Biochemist: The target is RNA polymerase subunit sigma-24 from Actinomycetes, possibly just one domain of it.

Target sequence: MAGLDELVRAAQRGDALAMQELLGLLTPYVGRLCGPIALDDGPDAAQEALIAIFRNLPRLAEPAAVFGWARAIAVREAVRVAKRSRRAVPAELAEVPAAGDPELAVDIRDVLDRLSPEHRAVLVLRDIEGLDEQTAGEVLRVPAGTVKSRLSRARKSFRKEWSR

Starting minibinder, 74 residues: MSKKEEKLRDKYIKRLEKFKKKVEKLLKKAKEEGDEELLERLANIYTHVELALKIFPSQKEDEEEEEEEEEEEE

Backbone model:
């Protein structure tokens, strides 16, 4: 639908309603990317990413690329926020409704917390977003070969931590 | 990978798949009720479960890639 391109162009020209609508479309996607990378700091990372998107939208050359462009900002911001993290306390069990599997949810989060933010980012880009090594490398600003080795190490680390 | 480790992995995969389906149902209910805070928490949990489900089945593929690299080195 051509509406997204027109929305982006209007936002780039300073149309406040267009900008509000565009950021509203991006918010859930940015949040889903930042959560597994920055964990408890995911909401802060998402907010910082949306601010960066707002400030840098005029520099986006191709409106059709807005989601992929926003993904790169969100992932980089989430890694940055996770590296500066002051929080040592893990997530609470109360995040999972009683009908779910709260012990499994805690186990997954605990394992993810033991990985580096860079490992979590490569897992999200490759295993959730399905990006190839070259595209994930562009997002992370590393060579494709580094993406390949990092993904292998991240998956091995996840499995090792799970078995503890 | 030992047979004991394969059985444990398969058990976790089944448990993760059950959990994913439960979270999907809870996401539908939260959307219908407009509970934005619960939707955000459930979406985070869903993504974590998705990661685990991608990582566990891929172990064999990762091991095969390592063998191919060793064979190509001559």
């Amino acid at each position: 639908m051509a509406g997204l391109d027109e929305l982006v162009r209007a936002a780039q020209r300073g149309d406040a309603l267009a900008m509000q609508e565009l950021l509203g479309l991006l918010t859930p996607y940015v949040g889903r990317l930042c959560g597994p990378i920055a964990l408890d700091d995911g909401p802060d990372a998402a907010q910082e990413a949306l601010i960066a998107i707002f400030r840098n939208l005029p520099r986006l050359a191709e409106p059709a690329a807005v989601f992929g462009w926003a993904r790169a900002i969100a992932v980089r911001e989430a890694v940055r926020v996770a590296k500066r993290s002051r929080r040592a306390v893990p997530a609470e069990l109360a995040e999972v409704p009683a009908a779910g599997d709260p012990e499994l949810a805690v186990d997954i989060r605990d394992v993810l917390d033991r990985l580096s933010p860079e490992h979590r980012a490569v897992l999200v880009l490759r295993d959730i977003e399905g990006l190839d090594e070259q595209t994930a490398g562009e997002v992370l600003r590393v060579p494709a070969g580094t993406v390949k080795s990092r993904l292998s190490r991240a998956r091995k680390s996840f499995r090792k931590e799970w078995s503890r | 990978m030992s047979k004991k480790e394969e059985k444990l992995r398969d058990k976790y995969i089944k448990r993760l798949e059950k959990f994913k389906k439960k979270v999907e149902k809870l996401l539908k209910k939260a959307k219908e009720e407009g509970d934005e805070e619960l939707l955000e928490r459930l979406a985070n949990i869903y993504t974590h479960v998705e990661l685990a489900l991608k990582i566990f089945p891929s172990q064999k593929e990762d091991e095969e890639e390592e063998e191919e690299e060793e064979e190509e080195e001559e």

What is the site like?

Structural biologist: It is mostly helical. The target's Leu104, Ile108, Leu112, Phe158 and Trp162 form a hydrophobic surface that meets the binder's first two helices and the loop after them. Nearby target lysines and arginines face the acidic third helix. All structures and binding effects here are computed, not measured.

Biochemist: Call the best design so far the template. What does Phe19Tyr/Ile55Ser do to it?

Structural biologist: Binder Phe19, in helix 1, lies against target Gly100, Asp101, Leu104 and Ala105. Binder Ile55, in helix 2, touches target Leu123, Arg155, Phe158 and Arg159. Predicted affinity is lower, with no reliable pose. Both replacements add polarity, but their effects cannot be separated.

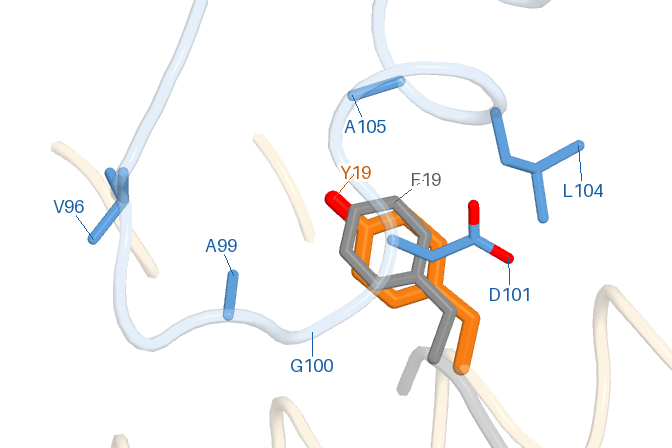
Phe19Tyr near target Asp101 and Leu104, with the old side chain gray, the new one orange and target residues blue. Only one of the repeated predictions is pictured each time, with dashes for its possible hydrogen bonds; some don't hold up in repeat predictions, and the text doesn't count them.

Biochemist: And Leu16Arg/Lys54Gly/Phe56Trp?

Structural biologist: The binder's Leu16 touches target Leu104 and Ile108, its Lys54 meets target Asp127, and its loop residue Phe56 rests on target Phe158, Arg159 and Trp162. This variant is expected to reduce affinity greatly. Its placement is uncertain, though putting a charge among hydrophobic residues is one plausible cost.

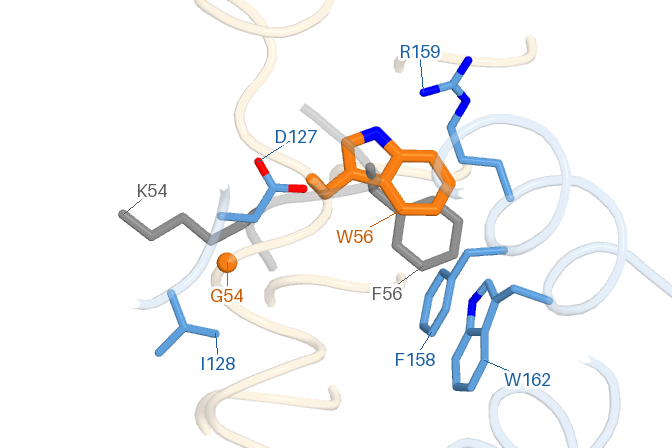
Phe56Trp and Lys54Gly near target Asp127, Phe158 and Trp162.

Biochemist: What about Asp62Trp?

Structural biologist: Binder Asp62, in helix 3, forms salt bridges with target Arg155 and Arg159. Predicted affinity falls. No dependable pose emerges, but a bulky indole may fit poorly beside those arginines.

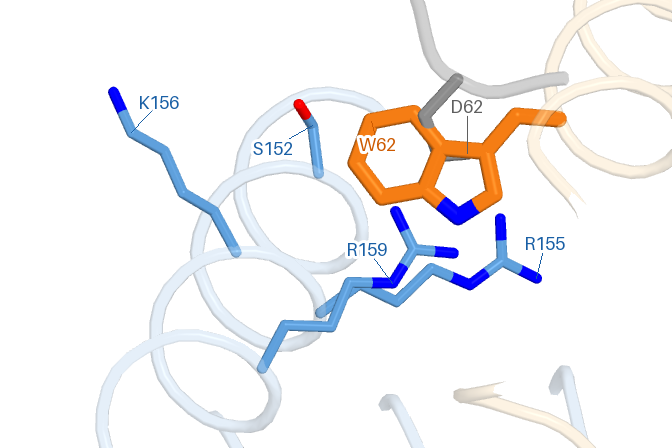
Asp62Trp beside target Arg155 and Arg159.

Biochemist: How does Arg15Lys/His48Lys fare?

Structural biologist: Binder Arg15 pairs with target Asp101 and leans on Leu104, while binder His48 touches target Pro36, Ile108 and Leu112. Predicted affinity is lower, and the new contacts are unresolved. Lysine's charge may suit the nonpolar surroundings of position 48 poorly, but either replacement could be responsible.

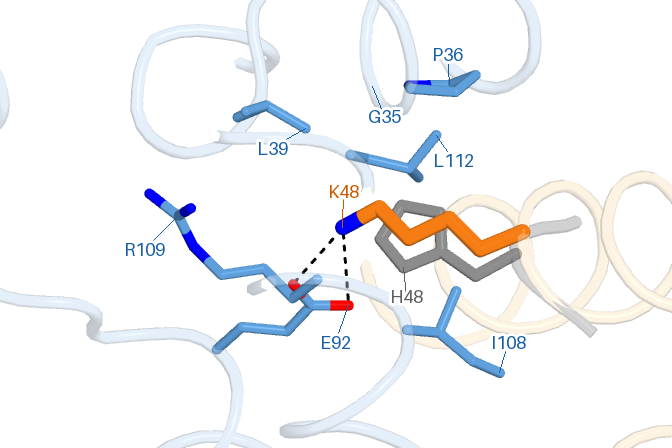
His48Lys among target Pro36, Ile108 and Leu112.

Biochemist: And Arg15Lys alone?

Structural biologist: That isolates the arginine touching target Asp101 and Leu104. Predicted affinity is much lower, a larger loss than with the pair, and there is no trustworthy pose to explain the difference. Since lysine keeps the charge, arginine's reach or flat guanidinium group probably matters.

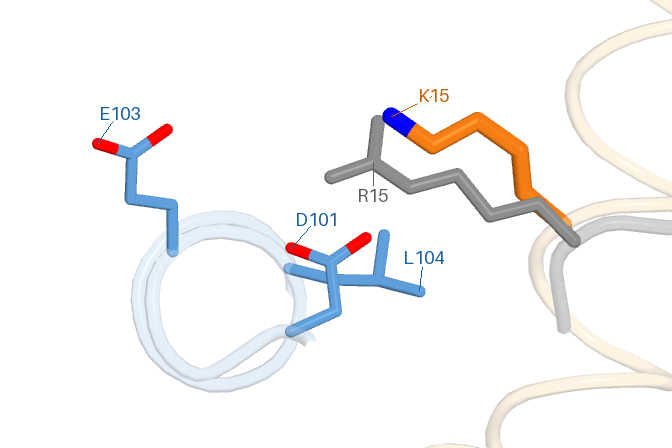
Arg15Lys beside target Asp101 and Leu104.

Biochemist: What happens with Lys22Tyr/Gln59Asn?

Structural biologist: Binder Lys22, in helix 1, touches target Gly100, and binder Gln59, in helix 3, touches target Arg159. The pair is expected to reduce affinity. The binder cannot be placed reliably, so the cause stays open.

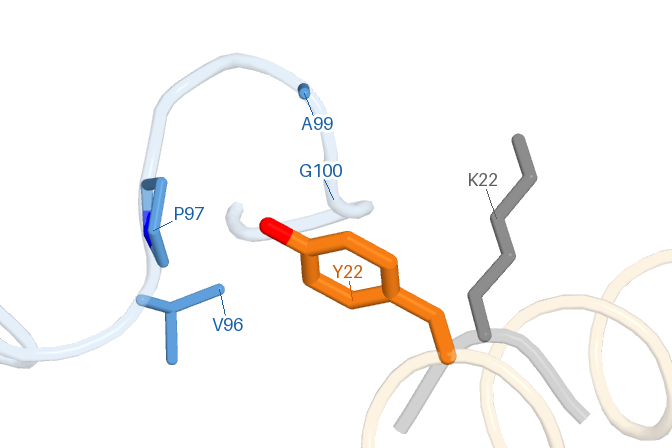
Lys22Tyr near target Ala99 and Gly100.

Biochemist: And Phe19Tyr/Asn44Ile/Asp62Gln?

Structural biologist: The binder's Phe19 sits by target Asp101 and Leu104, its Asn44 grazes target Gly31 and Gly35, and its Asp62 pairs with target Arg155 and Arg159. Predicted affinity drops. Without a settled pose, no single replacement can be blamed.

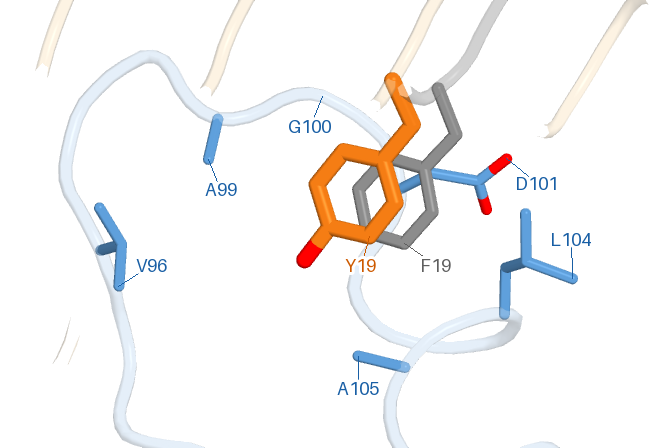
Phe19Tyr near target Gly100, Asp101, Leu104 and Ala105.

Biochemist: What does Leu16Phe/Tyr46Lys do?

Structural biologist: Binder Leu16 rests on target Leu104 and Ile108, while binder Tyr46, in helix 2, has no lasting target contact. This variant is expected to enhance affinity and becomes the template. Phe16 keeps both partners and reaches target Trp162, and Lys46 stays off the interface. Binder Phe19 gains target Ala99 and binder Val49 gains target Ile108, though binder Glu50 loses target Ile128. The larger ring plausibly fills the hydrophobic patch better, but Lys46 may contribute.

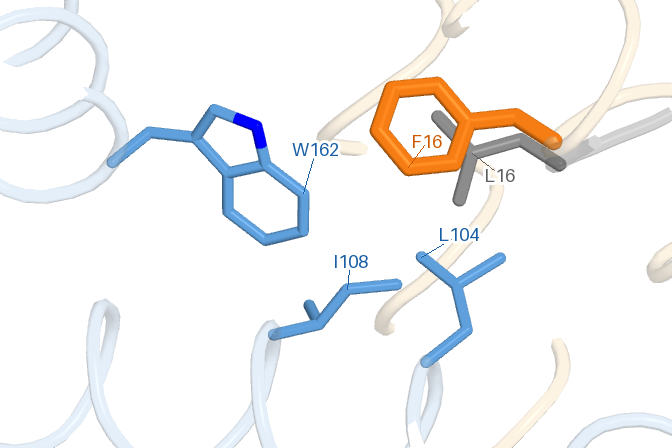
Leu16Phe with target Leu104, Ile108 and Trp162.

Biochemist: How about Ile45Phe/Gln59Met/Glu66Lys?

Structural biologist: The binder's Ile45 touches target Val96, its Gln59 touches target Arg159, and its Glu66 forms a salt bridge with target Lys156. Predicted affinity is far lower, with no clear pose. Reversing the charge beside that lysine could cause repulsion, though the other replacements may also cost something.

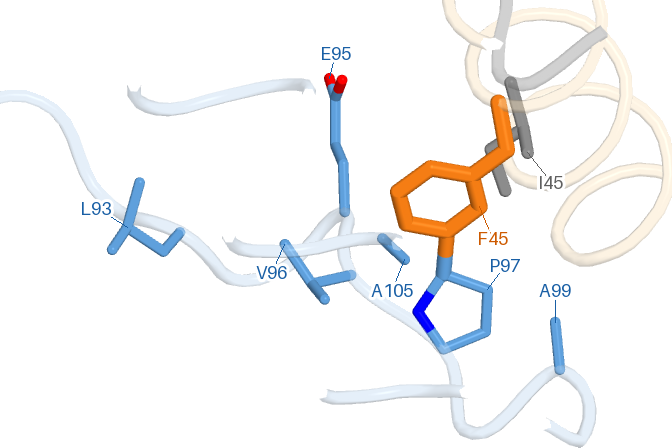
Ile45Phe near target Val96, Pro97 and Ala105.

Biochemist: And Phe16Tyr/Lys54Gly/Glu69Asn?

Structural biologist: Binder Phe16 contacts target Leu104, Ile108 and Trp162. The binder's Lys54 meets target Asp127, and its Glu69 brushes target Lys148. This is expected to reduce affinity sharply. The geometry is uncertain, but a hydroxyl may be unwelcome in that hydrophobic patch, and glycine may loosen helix 2.

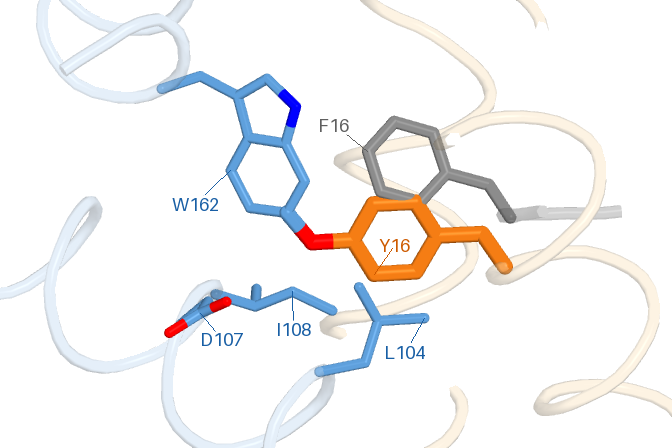
Phe16Tyr among target Leu104, Asp107, Ile108 and Trp162.

Biochemist: What of His48Leu/Lys54Arg/Asp62Gln?

Structural biologist: In this template, His48 touches target Leu112, Lys54 touches target Asp127, and Asp62 bridges to target Arg155 and Arg159. Predicted affinity is about the same, so the template stays. Leu48 shifts to target Ile108, Arg54 keeps the aspartate contact, and Gln62 loses both bridges. These positions seem tolerant, unless gains and losses cancel.

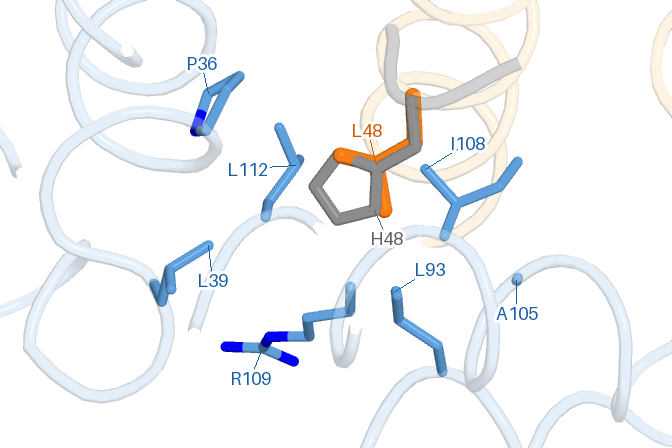
His48Leu near target Ile108 and Leu112.

Biochemist: And Ile55Val?

Structural biologist: Binder Ile55 contacts target Leu123, Arg155, Phe158 and Arg159, with a backbone hydrogen bond to the last. Predicted affinity is lower. Valine keeps all of this except Leu123, so its shorter reach may be the cost in this template.

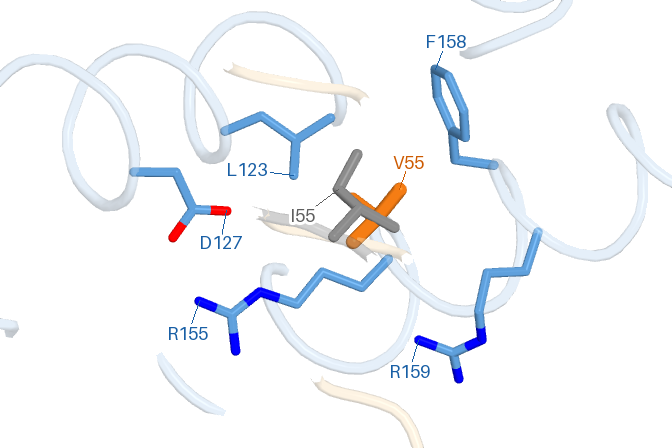
Ile55Val with target Leu123, Arg155, Phe158 and Arg159.

Biochemist: What does Phe16Ser/Val23Arg/Glu66Lys give?

Structural biologist: The binder's Phe16 lies on target Leu104, Ile108 and Trp162, its Val23 skims target Ala99, and its Glu66 pairs with target Lys156. Predicted affinity falls steeply, and no pose is convincing. Removing the ring and reversing the charge are both plausible causes.

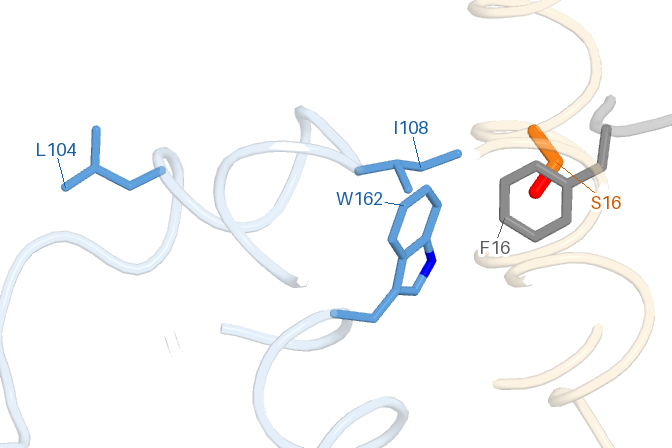
Phe16Ser facing target Leu104, Ile108 and Trp162.

Biochemist: And Gln59Phe?

Structural biologist: Binder Gln59 rests against target Arg159. Predicted affinity is essentially unchanged, and the template is kept. Phenylalanine touches the same arginine, so the ring apparently adds little.

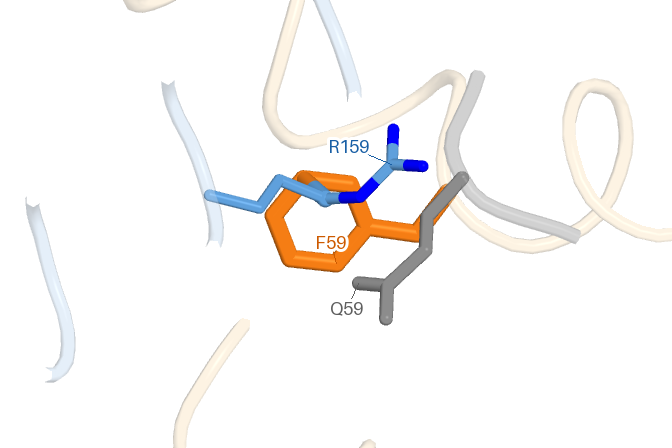
Gln59Phe beside target Arg159.

Biochemist: What about Tyr12Asn?

Structural biologist: Binder Tyr12, in helix 1, leans on target Trp162. Predicted affinity is higher, making this the template. Asn12 hydrogen-bonds to that tryptophan, although binder Arg41 loses a salt bridge to target Glu95. The small amide may offer the indole NH a partner, which could be worth more than the old packing.

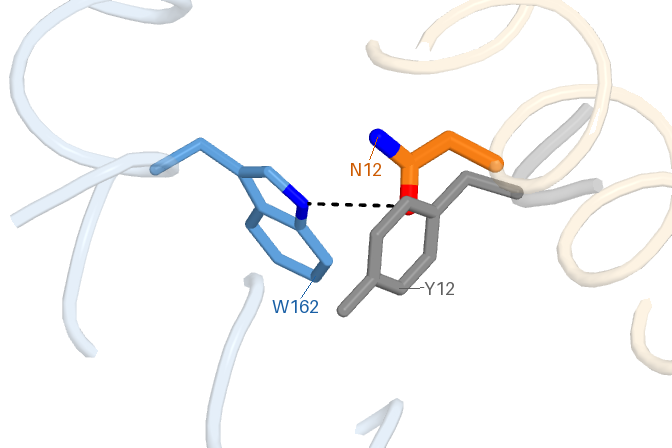
Tyr12Asn beside target Trp162.

Biochemist: And Phe19Tyr/Ile45Glu/Ile55Ser?

Structural biologist: Binder Phe19 now touches target Ala99, Asp101, Leu104 and Ala105. The binder's Ile45 touches target Val96 and Ala105, and its Ile55 meets target Leu123, Arg155, Phe158 and Arg159. The variant is expected to enhance affinity, and all three replacements enter the template.

Tyr19 loses target Ala105, and Glu45 only grazes target Ala105 and Arg109. Ser55 loses target Leu123 but still lies against Arg155 and Phe158 and keeps the backbone hydrogen bond to Arg159. Binder Asn12, Glu50 and Ala52 gain packing with target Trp162, Ile128 and Ile108, respectively, while some contacts go, including binder Asp62's bridge to target Arg155.

Phe19Tyr/Ile55Ser lowers predicted affinity in the starting design, so context matters. Glu45 near a positive arginine, or the replacements already carried forward, may make the difference, but the contacts do not settle it.

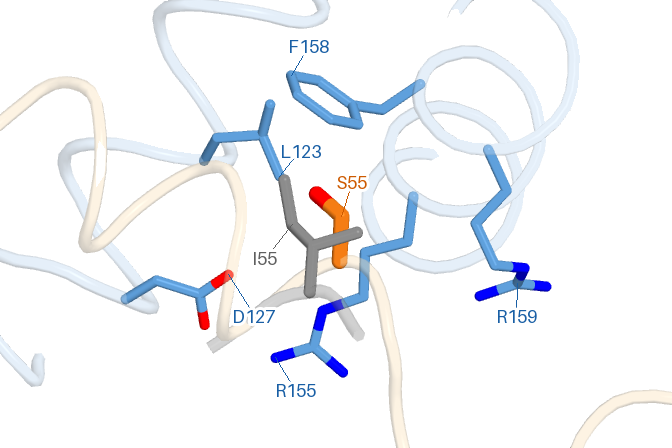
Ile55Ser with target Leu123, Arg155, Phe158 and Arg159.

Biochemist: How does Asp62Gln do alone?

Structural biologist: Binder Asp62 retains a salt bridge to target Arg159. Predicted affinity hardly moves, so aspartate stays. Gln62 only brushes that arginine, and binder Arg41 gains a hydrogen bond to the backbone of target Glu95. The bridge seems dispensable here.

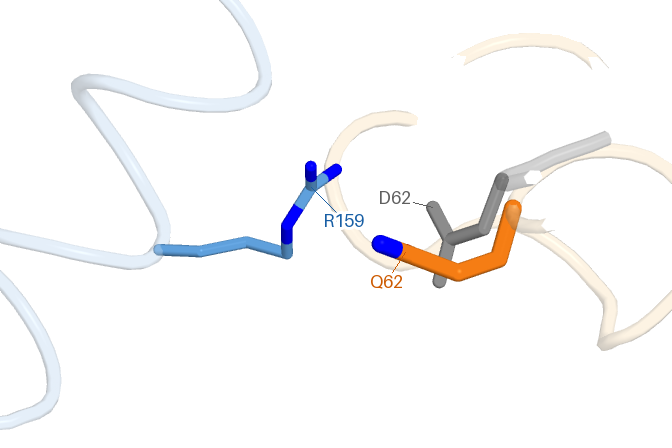
Asp62Gln beside target Arg159.

Biochemist: And Asn44Ile/Thr47Ile/Asp62Gln?

Structural biologist: The binder's Asn44 has no stable target contact, its Thr47 touches target Pro36 and Ile128, and its Asp62 pairs with target Arg159. Predicted affinity is similar, and the template stands. Ile47 adds target Arg32, Ile44 skims target Gly31, Arg32 and Gly35, and Gln62 rests on target Arg159. Extra contact at this edge apparently brings little.

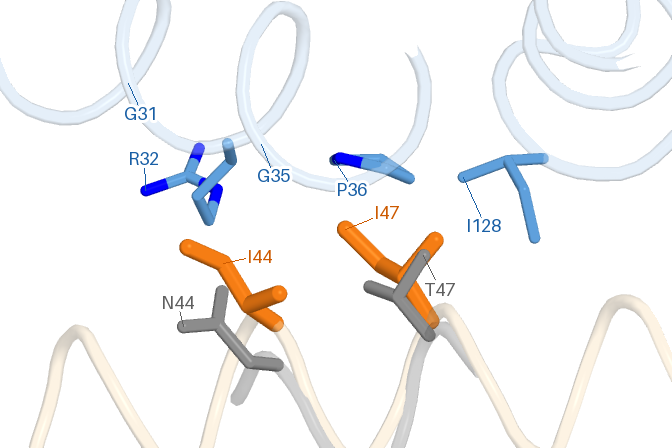
Thr47Ile and Asn44Ile near target Arg32, Pro36 and Ile128.

Biochemist: Which design is best overall?

Structural biologist: The one carrying Tyr12Asn/Leu16Phe/Phe19Tyr/Ile45Glu/Tyr46Lys/Ile55Ser. Its predicted affinity is far higher than the starting design's, and its interface is modelled with confidence.

Final sequence: MSKKEEKLRDKNIKRFEKYKKKVEKLLKKAKEEGDEELLERLANEKTHVELALKSFPSQKEDEEEEEEEEEEEE

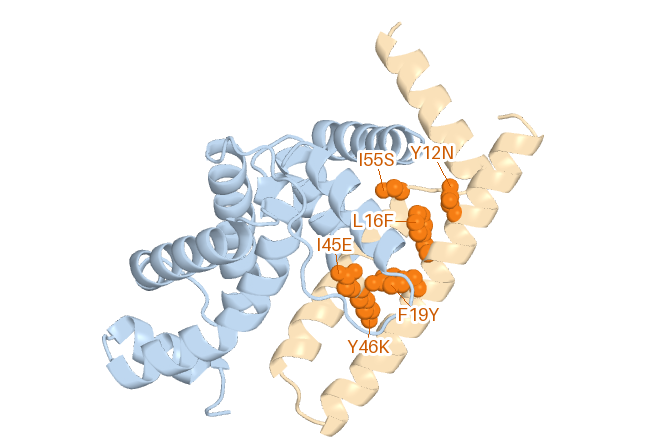
The final complex, with the target pale blue, the binder pale orange and side chains that differ from the start as orange spheres.

Biochemist: So what does this target want from a binder?

Structural biologist: In helix 1, the predictions favor arginine at 15 for target Asp101, phenylalanine at 16 for target Leu104, Ile108 and Trp162, and asparagine at 12 to hydrogen-bond with that tryptophan. Binder Leu51 and Phe56 cover more of the hydrophobic surface, though neither is varied alone. Binder Tyr19, Glu45 and Ser55 are favored as a set. An acidic helix 3 complements the target's Lys148, Lys156 and Arg159, although glutamine is tolerated at binder position 62.

The predictions disfavor lysine at binder position 15, tryptophan at 62 and valine in place of Ile55. Less certainly, because they occur only in combinations, they also argue against polar or charged side chains at 16, glycine at 54 and lysine at 66.